# Editing an antibody Fv against a DjlA N-terminal domain-containing protein

The starting design was an antibody Fv modelled against a co-chaperone DjlA N-terminal domain-containing protein, with its heavy chain supplying most of the interface.

Target: MQLSATDALVHVMVMAAVSDKDVTDREMDRFAALISRWPVFENFDIGRLPEVASSCVETVNKAGLDALLDQIAQTLEPRLQETAYAIAVEIATVDLTLNQEELRMLEMIRDAFSIDRLTTAAIETSARIRHRRL

Starting design: VH: QVQLVQSGAEMKKPGASVKVSCKASGYISPRNYIHWVRQAPGQGLEWMGWINPEKGYTNYAQKFQDWVTMTRDTSINTAYMELRLRSDDTAVYYCARLMEDGYYSAFEDWGQGTLVTVSS VL: DIQMTQSPSFLSASVGDRVTITCRASQGIGKNLAWYQQKPGKAPKLLIYAASSLLRGVPSRFGGSGSGTEFTLTISSLQPEDFATYYCQQNNDTPYTFGPGTKVEIK

Here is the predicted structure of the unmutated complex.
């Protein structure tokens, strides 16, 4: 309930990456890289990333994904929900193929958020295009 | 341009509740939230919270958390703000909407305002 | 909560004057700042969003600048219809907060 907009975005990022109960060092490095590049995080203190990521995992373990998504949906206005979805897709598409858990996660986010269907499709398509291999 | 039309002025006593309506005329995206902002006489503007008209999710400023309830009826494009009144709640209450497609949020559409007067 | 302040609280000016109003945020808000004009008995009217972007239909004599914690609204040549109260507002994080206002009156 008391998440900042940027903490809510970090929570989406973490939940999109974590299929079990742990965050790996590789995943933390990827989170830090995304945070450093994306303008929405320009005021986020990177030193807080481990704390916020741990809080996210704890919330998922104690209250579940649906409860966390409802909390995030109550925190973010629509334009930031679009950014949140773009973050989730970016994290999920790093391996070039989506597994069933990742697909289910993206579907849950779409269902919880108020994002136009054409916008979610455009985000997904852009990520596929940008991550193509030669 | 969307027009937001609010219900008329109200006079109430402390301890009563008021329910102000805000009806959108014309098409609005169900994903564009309705915000409520108030202004006490001779004072500045104070954001109270928002409601997601599609999902019914709310975000209230902490000051109002235990006093306000925001609801909506999507079938008639109407949002409601109900406030349990205290003696210092005399104000004009506005509904407002953010810009539809900007990089940044700003309140482009405003209702005409509803004066709520609380008198003992 | 992000506190917003404005300077000056009150300003007396003549038609044709250049007017500058300053807004400060208690923490960095990037360019997440809007400016509104309000006349008595009327709802606020959006002038500037994203610190410096002029809303379509707003006269070009209005300009905005700044980022981070300090922002300005400038009216390059004050017109009779510009006598009003001006508010800044941050939209970086909830609760969204407004400055206390700057009243511009005729000299």

Numbering is sequential along each chain. Heavy-chain Tyr33, Trp50, Tyr57 and Asn59 lay along target residues 70–81, while heavy-chain Arg31, Asn52, Glu54 and Lys55 met target residues 111–116. Heavy-chain Ser105 and light-chain Tyr96 hydrogen-bonded to target Glu77, and light-chain Asp93 reached the target's N-terminal segment.

All structures were computer-generated, and effects on binding were predicted from them rather than measured.

## Design 1

Applied to the starting design, aspartate in place of heavy-chain Tyr104 and serine in place of light-chain Gly30 were predicted to favor binding. The CDR-L1 glycine had only grazed target Glu42 and Asn43, whereas serine, with its small hydroxyl side chain, hydrogen-bonded to them. Position 104, in CDR-H3, stayed in marginal contact with target Arg79. Serine seemed the likelier contributor, though neither edit was tested alone. Both were carried forward as the running best.

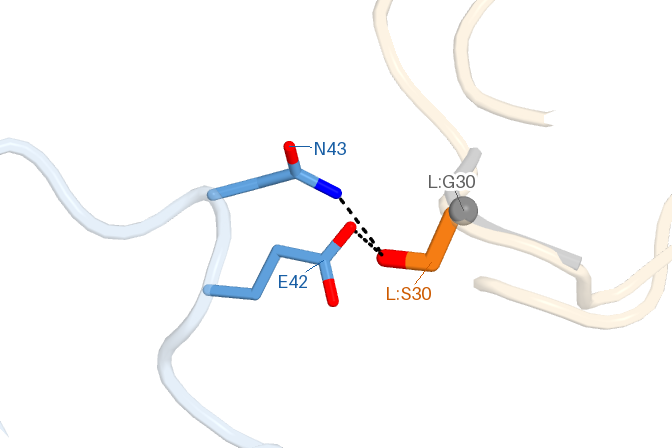
Serine in place of light-chain Gly30 beside target Glu42 and Asn43, with the old residue gray, the new one orange and the target's residues blue. In every panel, a dashed line is a polar contact in that particular model; the discussion ignores those that don't recur across predictions.

## Design 2

Adding valine in place of heavy-chain Tyr33 and aspartate in place of heavy-chain Asn59 was expected to weaken binding. In CDR-H1, tyrosine had rested on target Glu77 and Pro78 and hydrogen-bonded to Gln81, but valine reached only Pro78. In CDR-H2, aspartate lost asparagine's bond to the target Gln74 backbone, perhaps because a carboxylate cannot donate a hydrogen bond. Neither edit was kept.

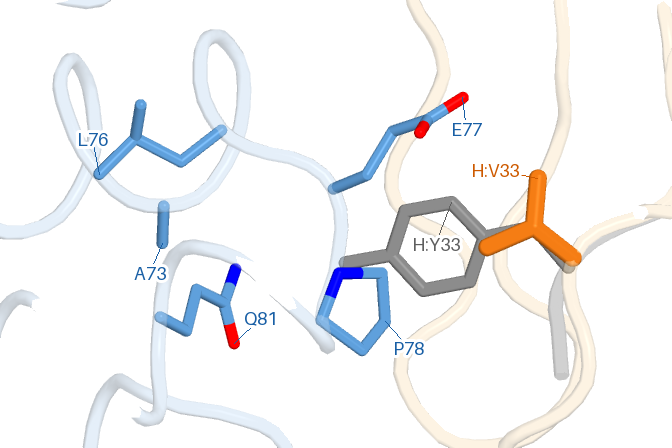
Valine in place of heavy-chain Tyr33, near target Glu77, Pro78 and Gln81.

## Design 3

Glutamate in place of heavy-chain Trp50, leucine in place of heavy-chain Glu54, threonine in place of light-chain Gly28 and asparagine in place of light-chain Ser30 severely compromised predicted affinity. The variant could not be placed reliably and was dropped. Tryptophan had covered target Thr75, Leu76 and Glu77, and the other replaced residues had hydrogen-bonded to target loops. Trading a broad ring for an acid near Glu77 was one plausible cost.

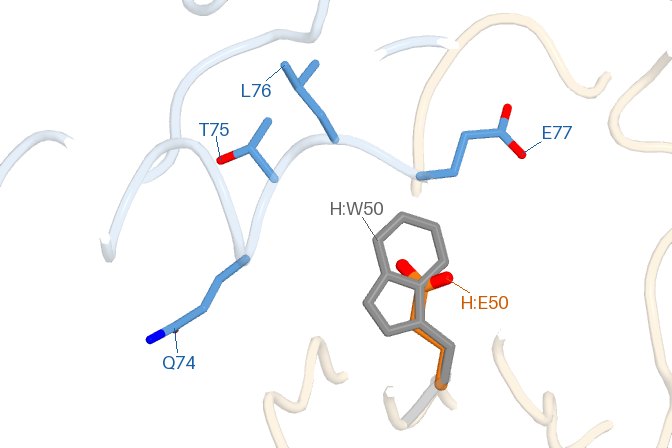
Glutamate in place of heavy-chain Trp50, overlaid on the earlier pose beside target Gln74 through Glu77.

## Design 4

For threonine in place of heavy-chain Asn59 and glutamine in place of heavy-chain Ser105, the prediction was a large loss of affinity. Asparagine had bonded to the target Gln74 backbone, and the CDR-H3 serine to target Glu77 and Arg79. Glutamine may have been too long for that spot, but no trustworthy pose emerged to show it. The running best stood.

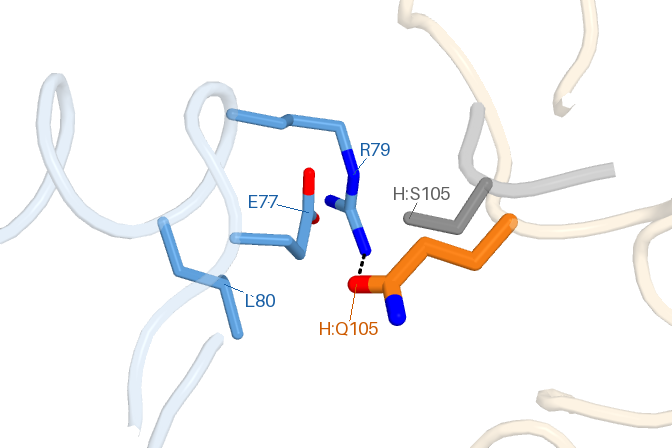
Glutamine in place of heavy-chain Ser105, near target Glu77, Arg79 and Leu80.

## Design 5

Applied to the running best, aspartate in place of heavy-chain Tyr103 and tyrosine in place of light-chain Asn92 favored binding in the model. The CDR-L3 asparagine had merely brushed target Ala5 and Asn43. Tyrosine, offering a ring and a far-reaching hydroxyl, packed against Asn43 and hydrogen-bonded to it. The CDR-H3 aspartate may have complemented the charge of target Arg79, although contact remained faint. Both edits were kept.

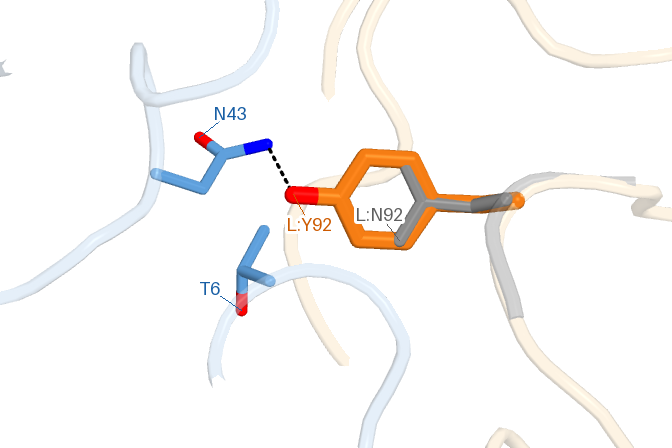
Tyrosine in place of light-chain Asn92, near target Thr6 and Asn43.

## Design 6

Adding tryptophan in place of both heavy-chain Lys55 and Asp104, with asparagine in place of both heavy-chain Ser105 and light-chain Gly28, was expected to make binding much weaker. Lysine had hydrogen-bonded to the target Asp111 backbone, serine to target Glu77 and Arg79, and glycine's backbone to target Asn43. The added bulk may have crowded these polar sites, but the new pose was too uncertain to interpret. The edits were discarded.

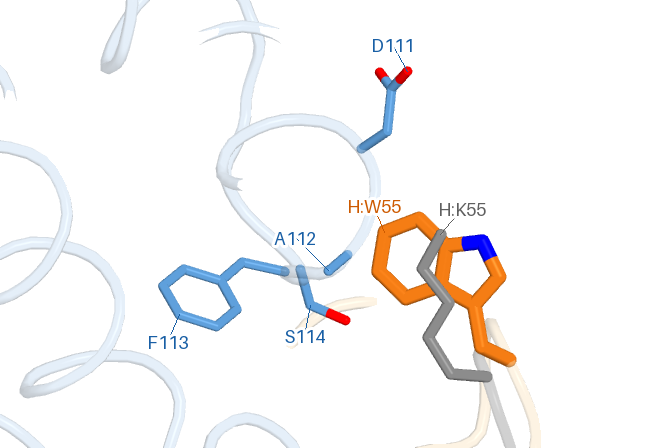
Tryptophan in place of heavy-chain Lys55, near target Asp111 through Ser114.

## Design 7

In the heavy chain, tyrosine in place of Arg31, aspartate in place of Asn52, aspartate in place of Glu100 and tyrosine in place of Asp103 together reduced predicted affinity. The new Tyr31 preserved packing on target Ser114 through Asp116, adding contact with Pro78 and a bond to the Asp116 backbone. Contacts at the other edited sites were unchanged. Light-chain Ser30 lost its bond to target Asn43, but otherwise the contacts did little to explain the decline. Nothing was carried forward.

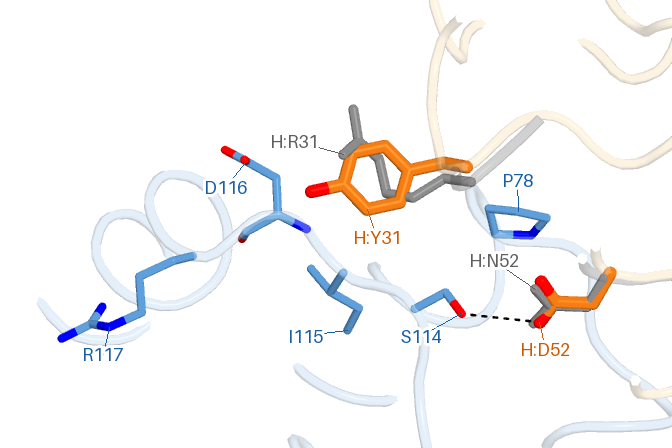
Tyrosine in place of heavy-chain Arg31 and aspartate in place of heavy-chain Asn52, near target Pro78 and Ser114 through Arg117.

## Design 8

For leucine in place of both heavy-chain Tyr33 and Pro53, histidine in place of heavy-chain Leu98 and threonine in place of light-chain Ser53, the predicted outcome was a gain of affinity. Leu33 gave up tyrosine's hydrogen bonds but, unlike the shorter valine, still lay against target Glu77 as well as Pro78. This suggested that nonpolar reach mattered more there than a hydroxyl.

The other new residues made no lasting target contact. Heavy-chain Tyr57 gained a bond to the target Ala112 backbone, while heavy-chain Ser105 lost its bond to target Arg79. No single edit could be credited, and all four entered the running best.

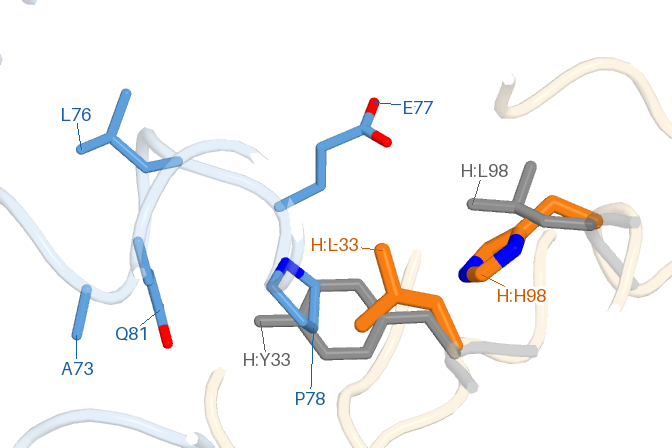
Leucine in place of heavy-chain Tyr33 and histidine in place of heavy-chain Leu98, with target Glu77, Pro78 and Gln81.

## Design 9

Applied to the running best, aspartate in place of heavy-chain Asn52 and leucine in place of heavy-chain Phe107 were computed to be roughly binding-neutral. Aspartate, similar in shape to asparagine, kept the hydrogen bond to target Ser114, and position 107 had no stable target contact either way. Heavy-chain Arg31 traded some packing for a salt bridge with target Glu82, and heavy-chain Glu54 lost its bond to Ser114. These shifts may have cancelled out, and the edits were not kept.

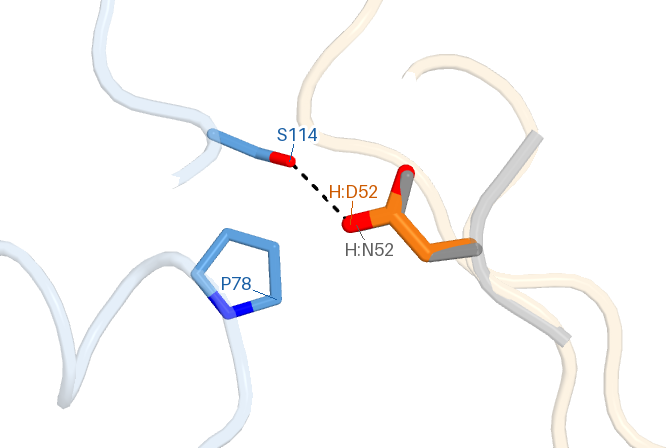
Aspartate in place of heavy-chain Asn52, near target Pro78 and Ser114.

## Design 10

Adding aspartate in place of heavy-chain Asn52 and asparagine in place of heavy-chain Glu54 was expected to leave binding about the same. Both CDR-H2 positions still hydrogen-bonded to target Ser114, consistent with a serine's ability to pair with either an amide or a carboxylate. The running best was unchanged.

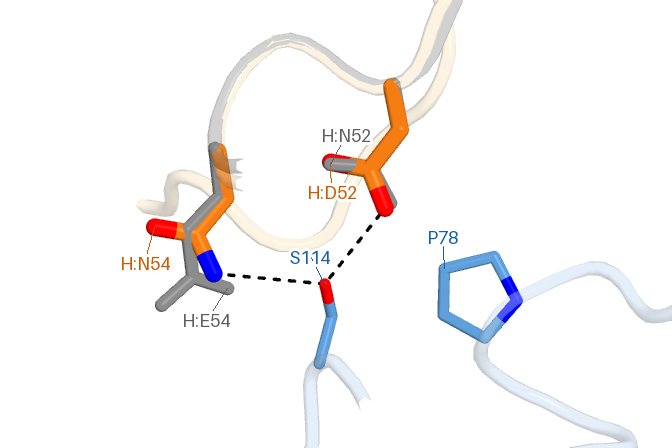
Aspartate in place of heavy-chain Asn52 and asparagine in place of heavy-chain Glu54, near target Pro78 and Ser114.

## Design 11

Asparagine in place of heavy-chain Arg31, lysine in place of heavy-chain Glu54, glycine in place of light-chain Ser30 and proline in place of light-chain Thr94 sharply lowered modelled affinity. The shorter asparagine engaged target Ser114 but no longer Ile115 or Asp116, and lysine lost the Ser114 bond. Glycine gave up the bonds to target Glu42 and Asn43, light-chain Tyr92 also released Asn43, and proline stayed peripheral. Loosening two target loops at once probably explained the size of the loss. The edits were dropped.

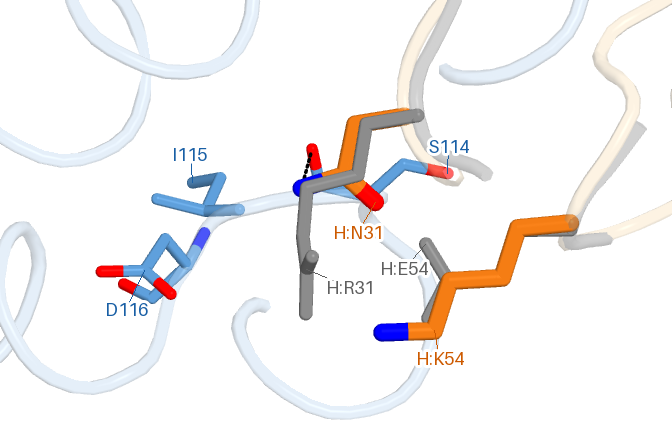
Asparagine in place of heavy-chain Arg31 and lysine in place of heavy-chain Glu54, near target Ser114 through Asp116.

## Design 12

For phenylalanine in place of light-chain Ser30 and glutamate in place of light-chain Asp93, the prediction was a loss of affinity. Phenylalanine leaned on target Glu42 and Asn43 without hydrogen bonding, probably a poor exchange on so polar a loop. Glutamate lost aspartate's hold on target Ser4 and the Ala5 backbone, suggesting that charge alone was not enough there. Neither edit was retained.

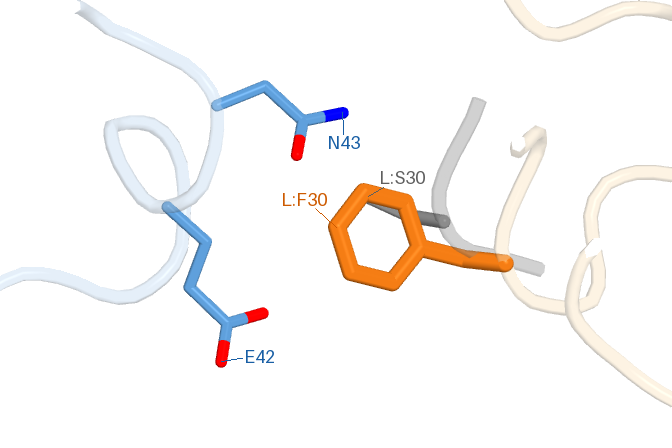
Phenylalanine in place of light-chain Ser30, beside target Glu42 and Asn43.

## Design 13

Applied to the running best, phenylalanine in place of both heavy-chain Tyr57 and light-chain Tyr92 was predicted to disfavor binding. The rings kept most of their packing. Without hydroxyls, however, position 57 lost its bonds to target Asp70 and the Ala112 backbone, and position 92 its bond to target Asn43. Light-chain Ser30 and Tyr96 also lost bonds. At least one hydroxyl therefore seemed valuable, and both tyrosines stayed.

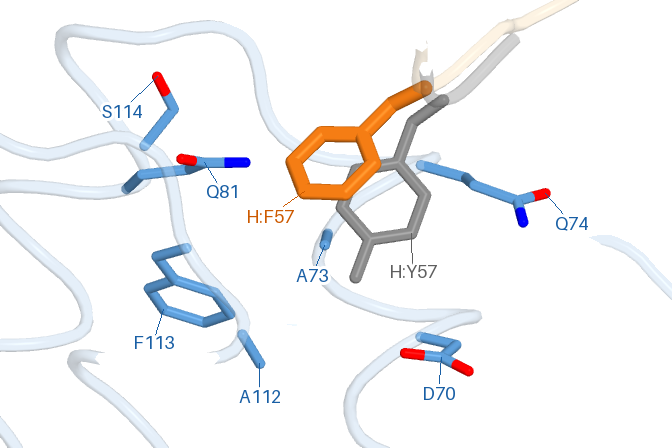
Phenylalanine in place of heavy-chain Tyr57, near target Asp70, Ala73, Gln74 and Ala112.

## Design 14

Adding methionine in place of heavy-chain Asp103 and glutamate in place of light-chain Asn91 was expected to make binding weaker. Both positions only skimmed target Arg79 before and after, so their contacts explained little. Removing an acid near Arg79 or adding one near target Glu77 may have hurt, as may the loss of heavy-chain Tyr57's bond to target Ala112. The running best stood.

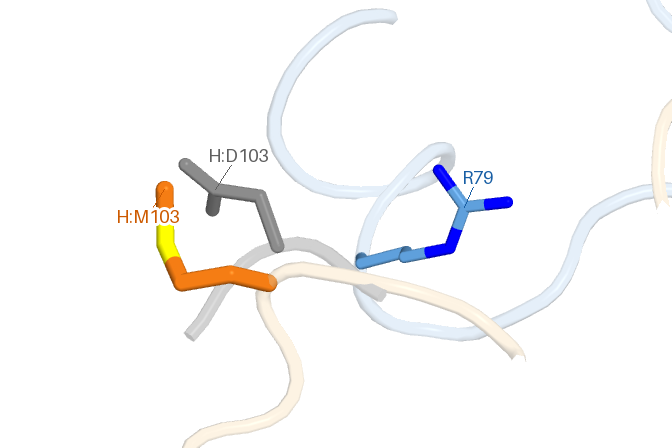
Methionine in place of heavy-chain Asp103, near target Arg79.

## Design 15

Serine in place of light-chain Tyr92 and leucine in place of light-chain Asp93 greatly compromised computed affinity. Serine appeared too short to reach target Asn43, and nonpolar leucine lost the contacts with target Ser4 and Ala5. Light-chain Ser30 and Tyr96 lost their hydrogen bonds too, suggesting that the edited CDR-L3 pair had helped seat the whole light chain. Both edits were discarded.

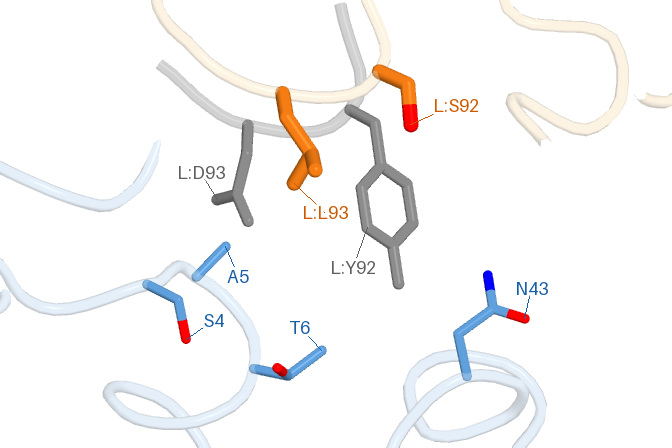
Serine in place of light-chain Tyr92 and leucine in place of light-chain Asp93, with target Ser4, Ala5, Thr6 and Asn43.

## Design 16

For serine in place of heavy-chain Tyr57 and glycine in place of light-chain Ser30, the predicted outcome was lower affinity. Serine only grazed target Gln74, whereas tyrosine had lain along that helix and bridged target Asp70 and Ala112. A hydroxyl apparently needed the ring to carry it that far. Glycine again forfeited the bonds to target Glu42 and Asn43. Neither edit was kept.

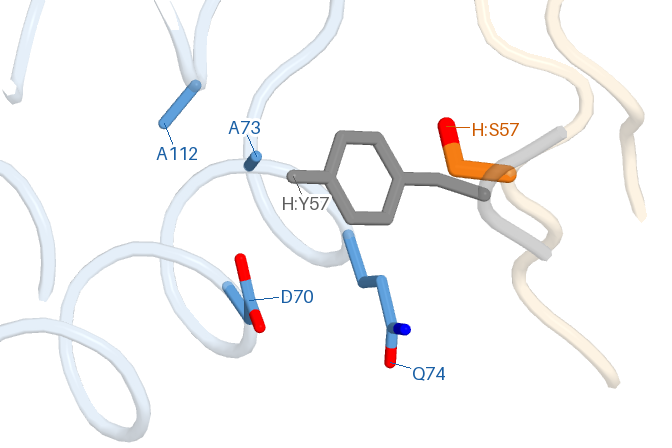
Serine in place of heavy-chain Tyr57, with target Asp70, Ala73, Gln74 and Ala112.

## The overall best

Design 8 was the overall best, with a confidently modelled interface and far better predicted binding than the start. It carried heavy-chain Leu33, Leu53, His98, Asp103 and Asp104, and light-chain Ser30, Thr53 and Tyr92.

Final design: VH: QVQLVQSGAEMKKPGASVKVSCKASGYISPRNLIHWVRQAPGQGLEWMGWINLEKGYTNYAQKFQDWVTMTRDTSINTAYMELRLRSDDTAVYYCARHMEDGDDSAFEDWGQGTLVTVSS VL: DIQMTQSPSFLSASVGDRVTITCRASQGISKNLAWYQQKPGKAPKLLIYAASTLLRGVPSRFGGSGSGTEFTLTISSLQPEDFATYYCQQNYDTPYTFGPGTKVEIK

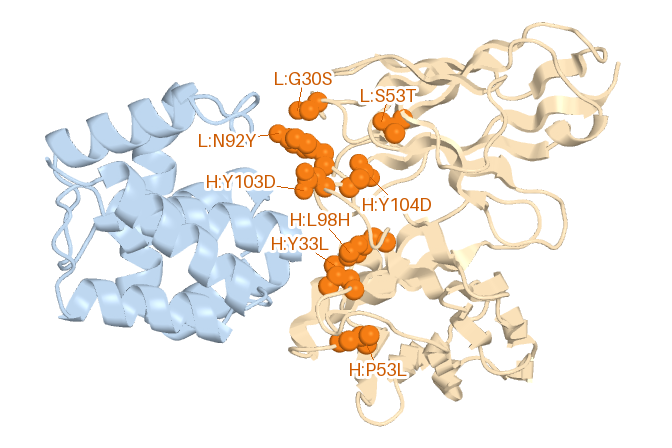
The whole final complex, with the target pale blue, the binder pale orange and side chains that differ from the start as orange spheres.

## What this target wanted from a binder

Because edits came in groups, preferences at single positions remained inferences. Along target residues 70–79, the predictions favored heavy-chain side chains with enough reach to pack: Leu33, Trp50 and Tyr57, with its hydroxyl intact. Hydrogen bonds came from heavy-chain Asn59 to target Gln74, and from small heavy-chain Ser105 and light-chain Tyr96 to target Glu77. An acid at heavy-chain 103 may have helped.

At target residues 111–116, they favored long heavy-chain Arg31 and Lys55, with acids or amides at heavy-chain 52 and 54. On the light chain, they favored hydroxyl-bearing Ser30 and Tyr92 against the target's Glu42–Asn43 loop, and short, polar Asp93 against target Ser4 and Ala5.

The predictions argued against added bulk at heavy-chain 105, shrinking the contacting aromatics to small polar residues, and removing the light chain's hydrogen-bonding groups.